Designing a minibinder against a LytTR-type domain

A protein surface that mixes oily side chains with polar and charged ones poses a double problem. A binder must cover the hydrocarbon while offering new partners to any polar groups it takes out of water. The site considered here, formed by strands, helices and loops, belongs to an HTH LytTR-type domain-containing protein from Catenibacterium. All structures and outcomes below are predicted by a model, and none comes from an experiment.

Target sequence: MERKLRTTFIVTPTHTYSTSEKLEDLLKRLGETFAMPHRSYIINLKMVQEITKDSALLVDGTSIPISRSYYKTLKDQINNLIP

Starting binder, 94 residues: MSEELEEKMLEMAISFVVLQLKNLIKEKNRERFRRYFREYLLRNYDEFRRIMEEAVEIIREDPKKRETALLIFLMKAGSMGIDALREFRRELSQ

In silico complex, binder last:
Amino acid sequence: MERKLRTTFIVTPTHTYSTSEKLEDLLKRLGETFAMPHRSYIINLKMVQEITKDSALLVDGTSIPISRSYYKTLKDQINNLIP
Amino acid sequence: MSEELEEKMLEMAISFVVLQLKNLIKEKNRERFRRYFREYLLRNYDEFRRIMEEAVEIIREDPKKRETALLIFLMKAGSMGIDALREFRRELSQ
């Protein structure tokens, strides 16, 4: 199913999904191992290899953009996930 | 929750996770990981049952959210799959 790549993207380890659900509502049900690096993406933090100011590189080679306003929150979430 | 539905959700989770992680698993080890992940889910069944029941409850609350509920279920099963893969790799290196 490829609804619309430009409305909502959900990034998993190897696939990109699209949904009509609001990402913020979906994130609430997914829990703290998931995060929004960008208003259009949810990622599994366990798949993050590294982040820069502009992007998150996942362990499968996928690169996800990070919006400037999300960067600090995303970095804090990653640090909290690692004991 | 019926045993039939549990079995369907278990098989769905295993098939999805192996597919999602295939590029992180050498082809020769994919069937071995598939069996490993099944055993992993059985060892961690309280957690797996919780995500199954959460999906069923979402559908009960609003049947129109079936696709969303399945997506949430599969994403959480994927999270368990990542943990299982890390464990599997450690055991391969020992």

The binder meets the target mainly through its first and fourth helices. Each mutant carries one or more swaps in the binder and is compared with the template, the best design so far.

The first mutant is Leu24Val/Thr68Phe/Lys76Ile. Leu24, in helix 1, touches target Val59. In helix 4, Thr68 hydrogen-bonds to target Glu21, and Lys76 to the backbone of target Arg29. Computed binding goes down sharply, and no reliable pose emerges. Losing two hydrogen-bonding side chains may contribute, but the swaps cannot be judged separately.

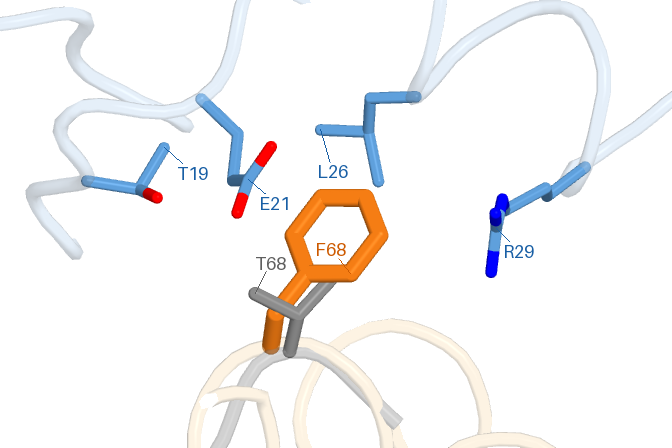
Thr68Phe, with the old side chain gray, the new one orange, and target Thr19, Glu21, Leu26 and Arg29 blue. Here and below, any dashes link polar atoms that lie close in one sampled model; the text counts only contacts that most of the models share.

Lys65Thr/Ile72Asn/Arg86Glu changes a loop lysine near target Arg29, a helix 4 isoleucine against target Leu26, Arg29 and Leu30, and an arginine bonded to the backbone of target Lys46. The mutant ranks far worse and cannot be placed with confidence. Any relief of repulsion at binder position 65 seems outweighed by the other changes.

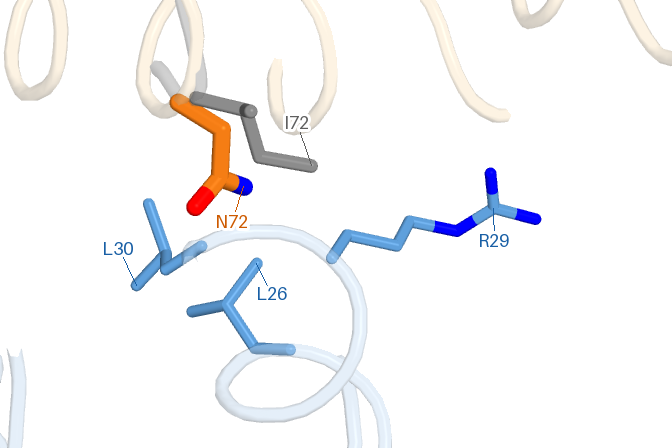
Ile72Asn, overlaid on the template's pose, beside target Leu26, Arg29 and Leu30.

Ile82Asn alters a single helix 4 residue, which rests against target Lys46 and Met47. Predicted affinity is much lower, with no dependable pose. Asparagine is close to isoleucine in size but polar, so this spot probably needs a nonpolar surface.

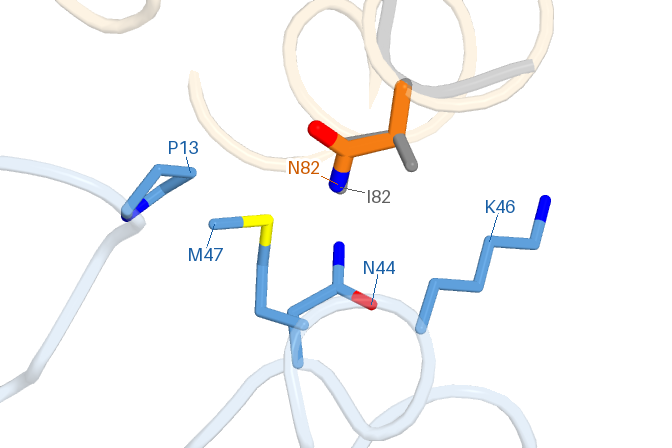
Ile82Asn, overlaid on the template's pose, near target Asn44, Lys46 and Met47.

Leu24Phe enlarges the side chain touching target Val59. The modelled interface deteriorates badly. The ring reaches target Val59 and Asp60, but binder Gln20 loses its backbone hydrogen bond with target Thr14, and binder Leu21 leaves target Pro13. The extra bulk may push helix 1 out of position.

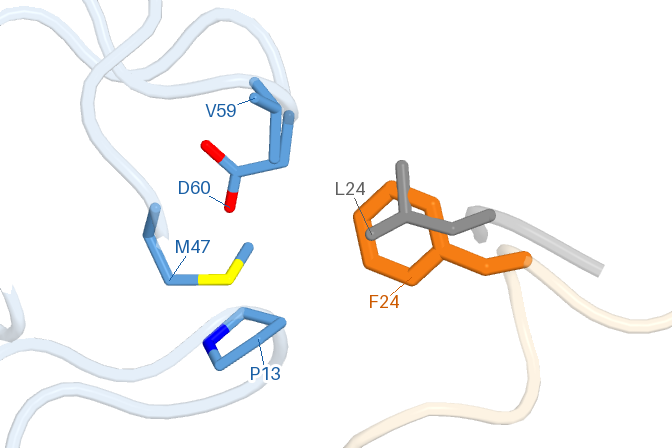
Leu24Phe among target Pro13, Met47, Val59 and Asp60.

Ile72Glu puts an acid where isoleucine covers target Leu26, Arg29 and Leu30. This swap is predicted to weaken binding greatly. Glutamate forms a salt bridge with target Arg29 but gives up Leu26. The new ion pair apparently cannot repay the cost of bringing a charge into a leucine patch.

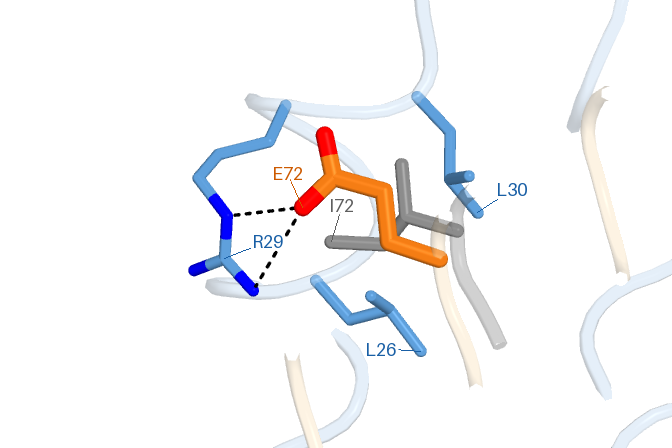
Ile72Glu facing target Leu26, Arg29 and Leu30.

In Glu61Trp/Thr68Lys/Leu71Phe, the original Glu61 of helix 3 grazes target Arg29, Thr68 bonds to target Glu21, and Leu71 lies on target Ile10 and Tyr17. The mutant ranks worse. Trp61 finds no lasting partner, Lys68 pairs with target Glu21 but approaches the positive Arg29, and Phe71 shifts to target Leu26. Either charge repulsion or lost packing on the strands could be responsible.

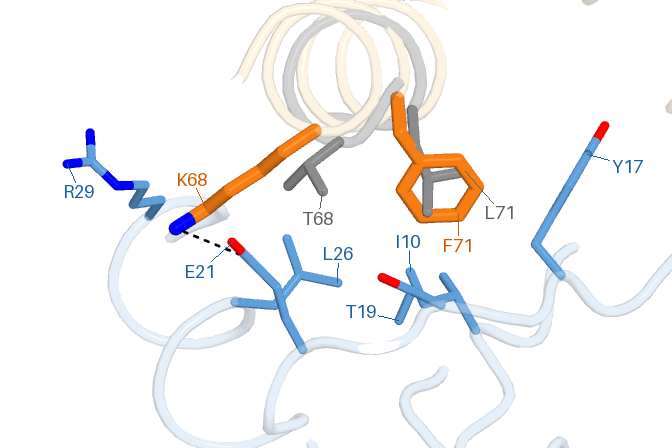
Thr68Lys and Leu71Phe with target Ile10, Tyr17, Glu21, Leu26 and Arg29.

Leu24Phe/Glu67Leu/Asp83Ser replaces residues that touch target Val59, touch target Met1 and form a salt bridge with target Lys46, respectively. Computed binding falls steeply, leaving the pose uncertain. Leu24Phe is harmful alone, so little can be learned about its companions.

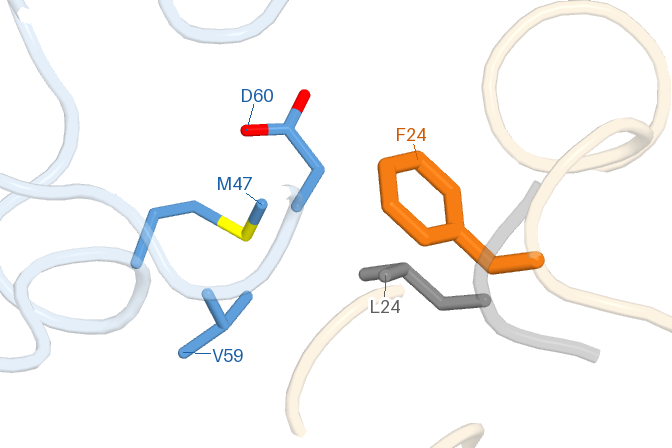
Leu24Phe near target Met47, Val59 and Asp60.

Next comes Leu19Asn/Gln20Tyr/Ile82Glu. In helix 1, Leu19 touches target His15, and Gln20 hydrogen-bonds to target Thr12, Thr14, His15 and Tyr17. Binder Ile82 meets target Lys46 and Met47. Predicted affinity is far lower, and no convincing complex forms. Tyrosine is unlikely to reproduce the bonds of glutamine's amide, and binder position 82 again loses its hydrocarbon.

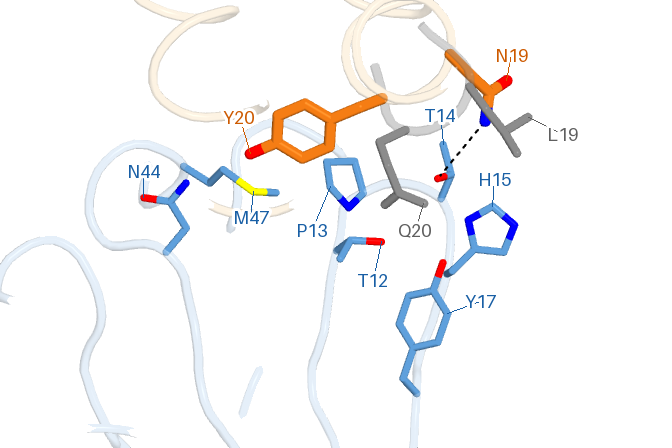
Gln20Tyr and Leu19Asn beside target Thr12, Thr14, His15 and Tyr17.

Leu19Glu/Gln20Ser/Met75Lys changes the same helix 1 pair along with Met75, which nestles among target Ile10, Thr12, Leu30 and Phe34. The mutant ranks much worse. The binder docks differently, with Lys75 touching target Ser40 and bonding to the backbone of target Arg39. A charge in methionine's oily site, or the shortening of Gln20, may make the original pose untenable.

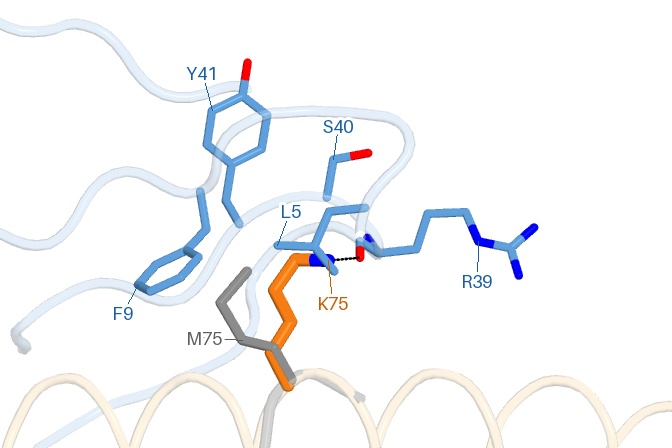
Met75Lys, with the template overlaid on the new pose, near target Arg39, Ser40 and Tyr41.

In Leu19Glu/Glu61Lys/Ser79Asp, Leu19 starts against target His15 and Glu61 at the edge of target Arg29, while Ser79 of helix 4 touches target Phe34 and hydrogen-bonds to target Lys46. Computed binding goes up, and this mutant becomes the template. Asp79 stays against target Phe34, hydrogen-bonds to target Thr33 and Asn44, and forms a salt bridge with Lys46. Glu19 and Lys61 make no persistent contact, so the carboxylate is the likeliest source of the gain, although it is not tested alone.

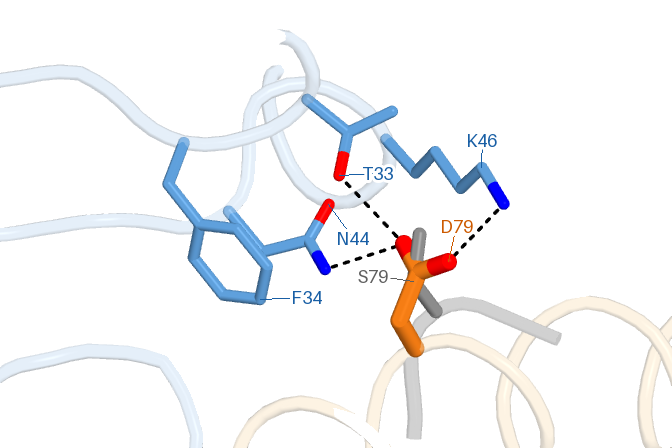
Ser79Asp among target Thr33, Phe34, Asn44 and Lys46.

Arg60Lys/Asp79Ser/Arg86Glu alters a helix 3 arginine with no stable target contact, the aspartate just described, and the arginine bonded to the backbone of target Lys46. The modelled interface deteriorates markedly. Ser79 keeps only a bond to target Asn44, and neither Lys60 nor Glu86 engages the target. The losses at binder positions 79 and 86 plausibly loosen the hold around target Lys46.

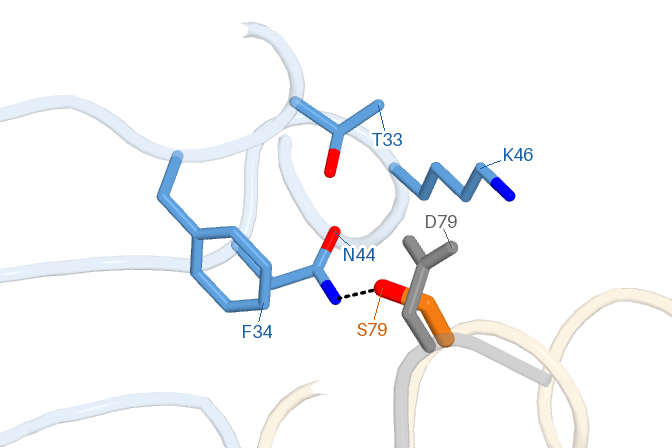
Asp79Ser with target Thr33, Phe34, Asn44 and Lys46.

Gly78Leu adds a side chain in helix 4, where glycine makes no regular contact with the target. The swap is predicted to strengthen binding and joins the template. Leu78 lies against target Thr12, as binder Met75 now does too. Among other shifts, binder Gln20 gains a bond to target Tyr17, while binder Ile72 leaves target Leu30. Leucine probably fills unused space, and it may also steady the helix better than flexible glycine.

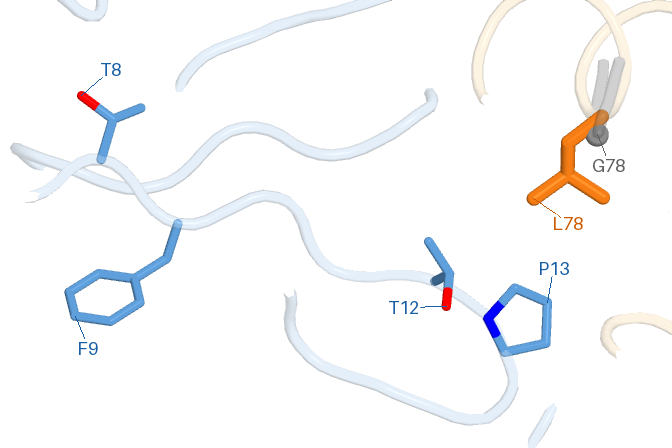
Gly78Leu beside target Thr8, Phe9, Thr12 and Pro13.

Ile58Gln/Lys76Gly/Asp79Glu changes a helix 3 isoleucine on target Arg29, the lysine contacting target Arg29 and Leu30, and the aspartate paired with target Lys46. Predicted affinity is much lower, and the pose is unresolved. Glutamate keeps the charge but may be too long, while glycine removes a side chain and could weaken helix 4.

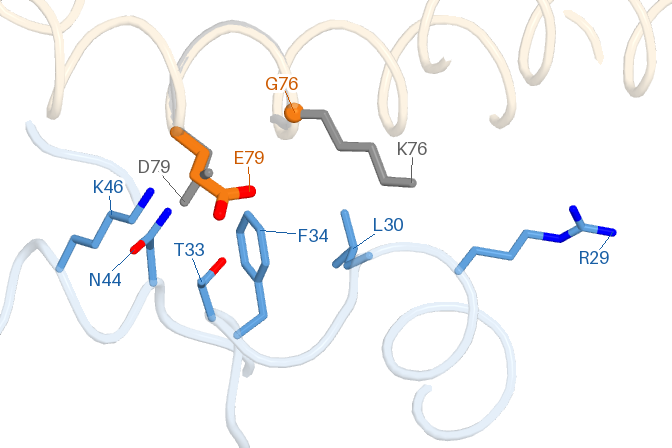
Asp79Glu and Lys76Gly, overlaid on the template's pose, near target Arg29, Leu30, Asn44 and Lys46.

Thr68Lys/Leu78Ile/Arg86Met replaces the partners of target Glu21, Thr12 and the Lys46 backbone. The mutant ranks far worse, with no trustworthy placement. Methionine cannot donate arginine's hydrogen bond, and isoleucine branches closer to the backbone than leucine, but there are no contacts to show which swap matters.

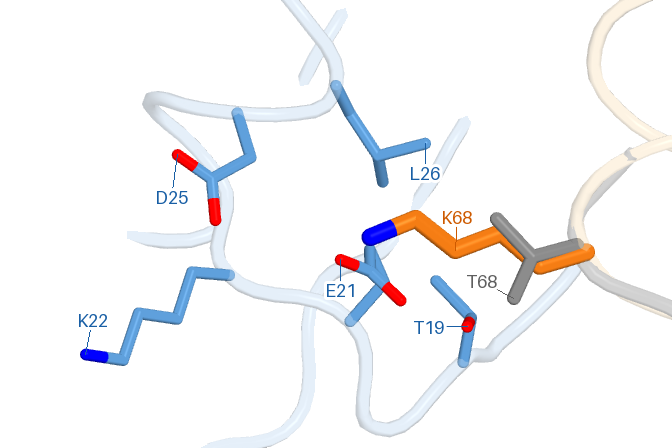
Thr68Lys, overlaid on the template's pose, near target Glu21, Lys22 and Asp25.

Gln20Leu/Met75Thr/Lys76Ile involves the glutamine bonded to target Thr12, Thr14 and Tyr17, the methionine between target Ile10 and Phe34, and the lysine bonded to target Arg29's backbone. Computed binding drops a long way, and no clear pose remains. Lost hydrogen bonds and an underfilled hydrophobic site are both plausible causes.

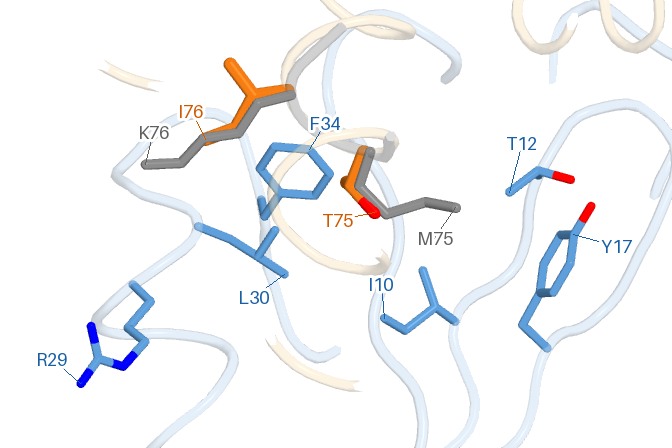
Met75Thr and Lys76Ile, overlaid on the template's pose, with target Ile10, Arg29, Leu30 and Phe34.

In Glu19Leu/Asp79Ser/Arg86Glu, the outgoing Glu19 only brushes target Thr14, whereas Asp79 and Arg86 both hold target Lys46. These swaps are predicted to weaken binding severely, and the binder's position is uncertain. Asp79Ser and Arg86Glu again appear together in a large loss, which casts suspicion on the pair without separating them.

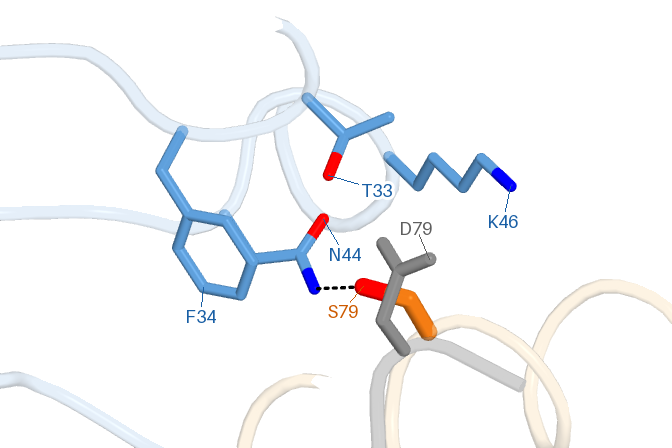
Asp79Ser facing target Thr33, Phe34, Asn44 and Lys46.

Leu24Gln/Lys76Gly/Asp79Gly changes a leucine that now only skims target Met47 and Val59, plus the side chains bonded to target Arg29 and to target Thr33, Asn44 and Lys46. The mutant ranks much worse and yields no credible pose. Two glycines strip away those polar groups and probably make helix 4 less stable.

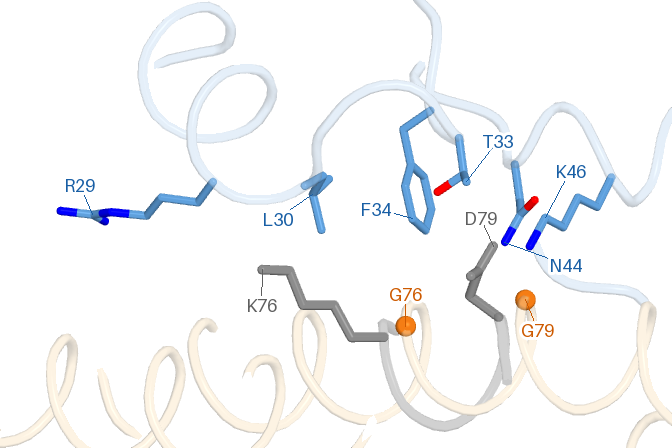
Asp79Gly and Lys76Gly with target Arg29, Thr33, Asn44 and Lys46.

The best design is therefore Leu19Glu/Glu61Lys/Gly78Leu/Ser79Asp. It ranks far better than the starting binder, and its interface is predicted with confidence.

Final sequence: MSEELEEKMLEMAISFVVEQLKNLIKEKNRERFRRYFREYLLRNYDEFRRIMEEAVEIIRKDPKKRETALLIFLMKALDMGIDALREFRRELSQ

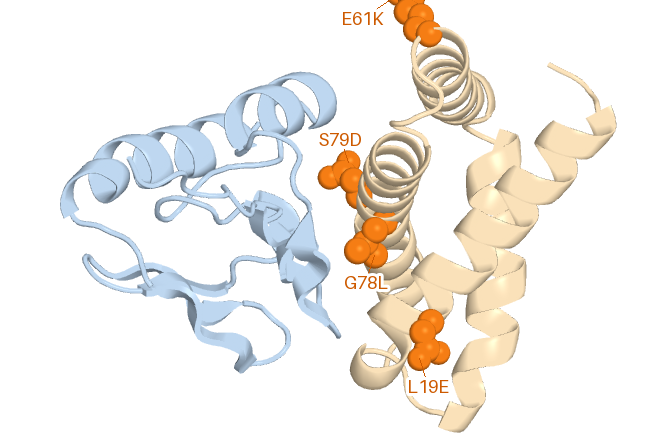
The final complex, with the target pale blue, the binder pale orange, and side chains that differ from the start as orange spheres.

The predictions favor a binder whose helix 4 presents a nonpolar face: Leu71 and Met75 over target Ile10 and Tyr17, Ile72 on target Leu26, Leu78 on target Thr12, and Ile82 against target Lys46 and Met47. Single swaps support this at binder positions 72, 78 and 82, while the case for 71 and 75 rests on contacts and combined swaps.

Around that face, on similarly indirect evidence, they favor well-matched polar groups: Gln20 for target Thr12, Thr14 and Tyr17, Asp79 for target Thr33, Asn44 and Lys46, Asp83 for that same lysine, and Lys76 and Arg86 as donors to the target backbone. They disfavor polar replacements in the nonpolar face, even one that gains a salt bridge, as well as a bulky ring at binder position 24 and, probably, glycine along helix 4.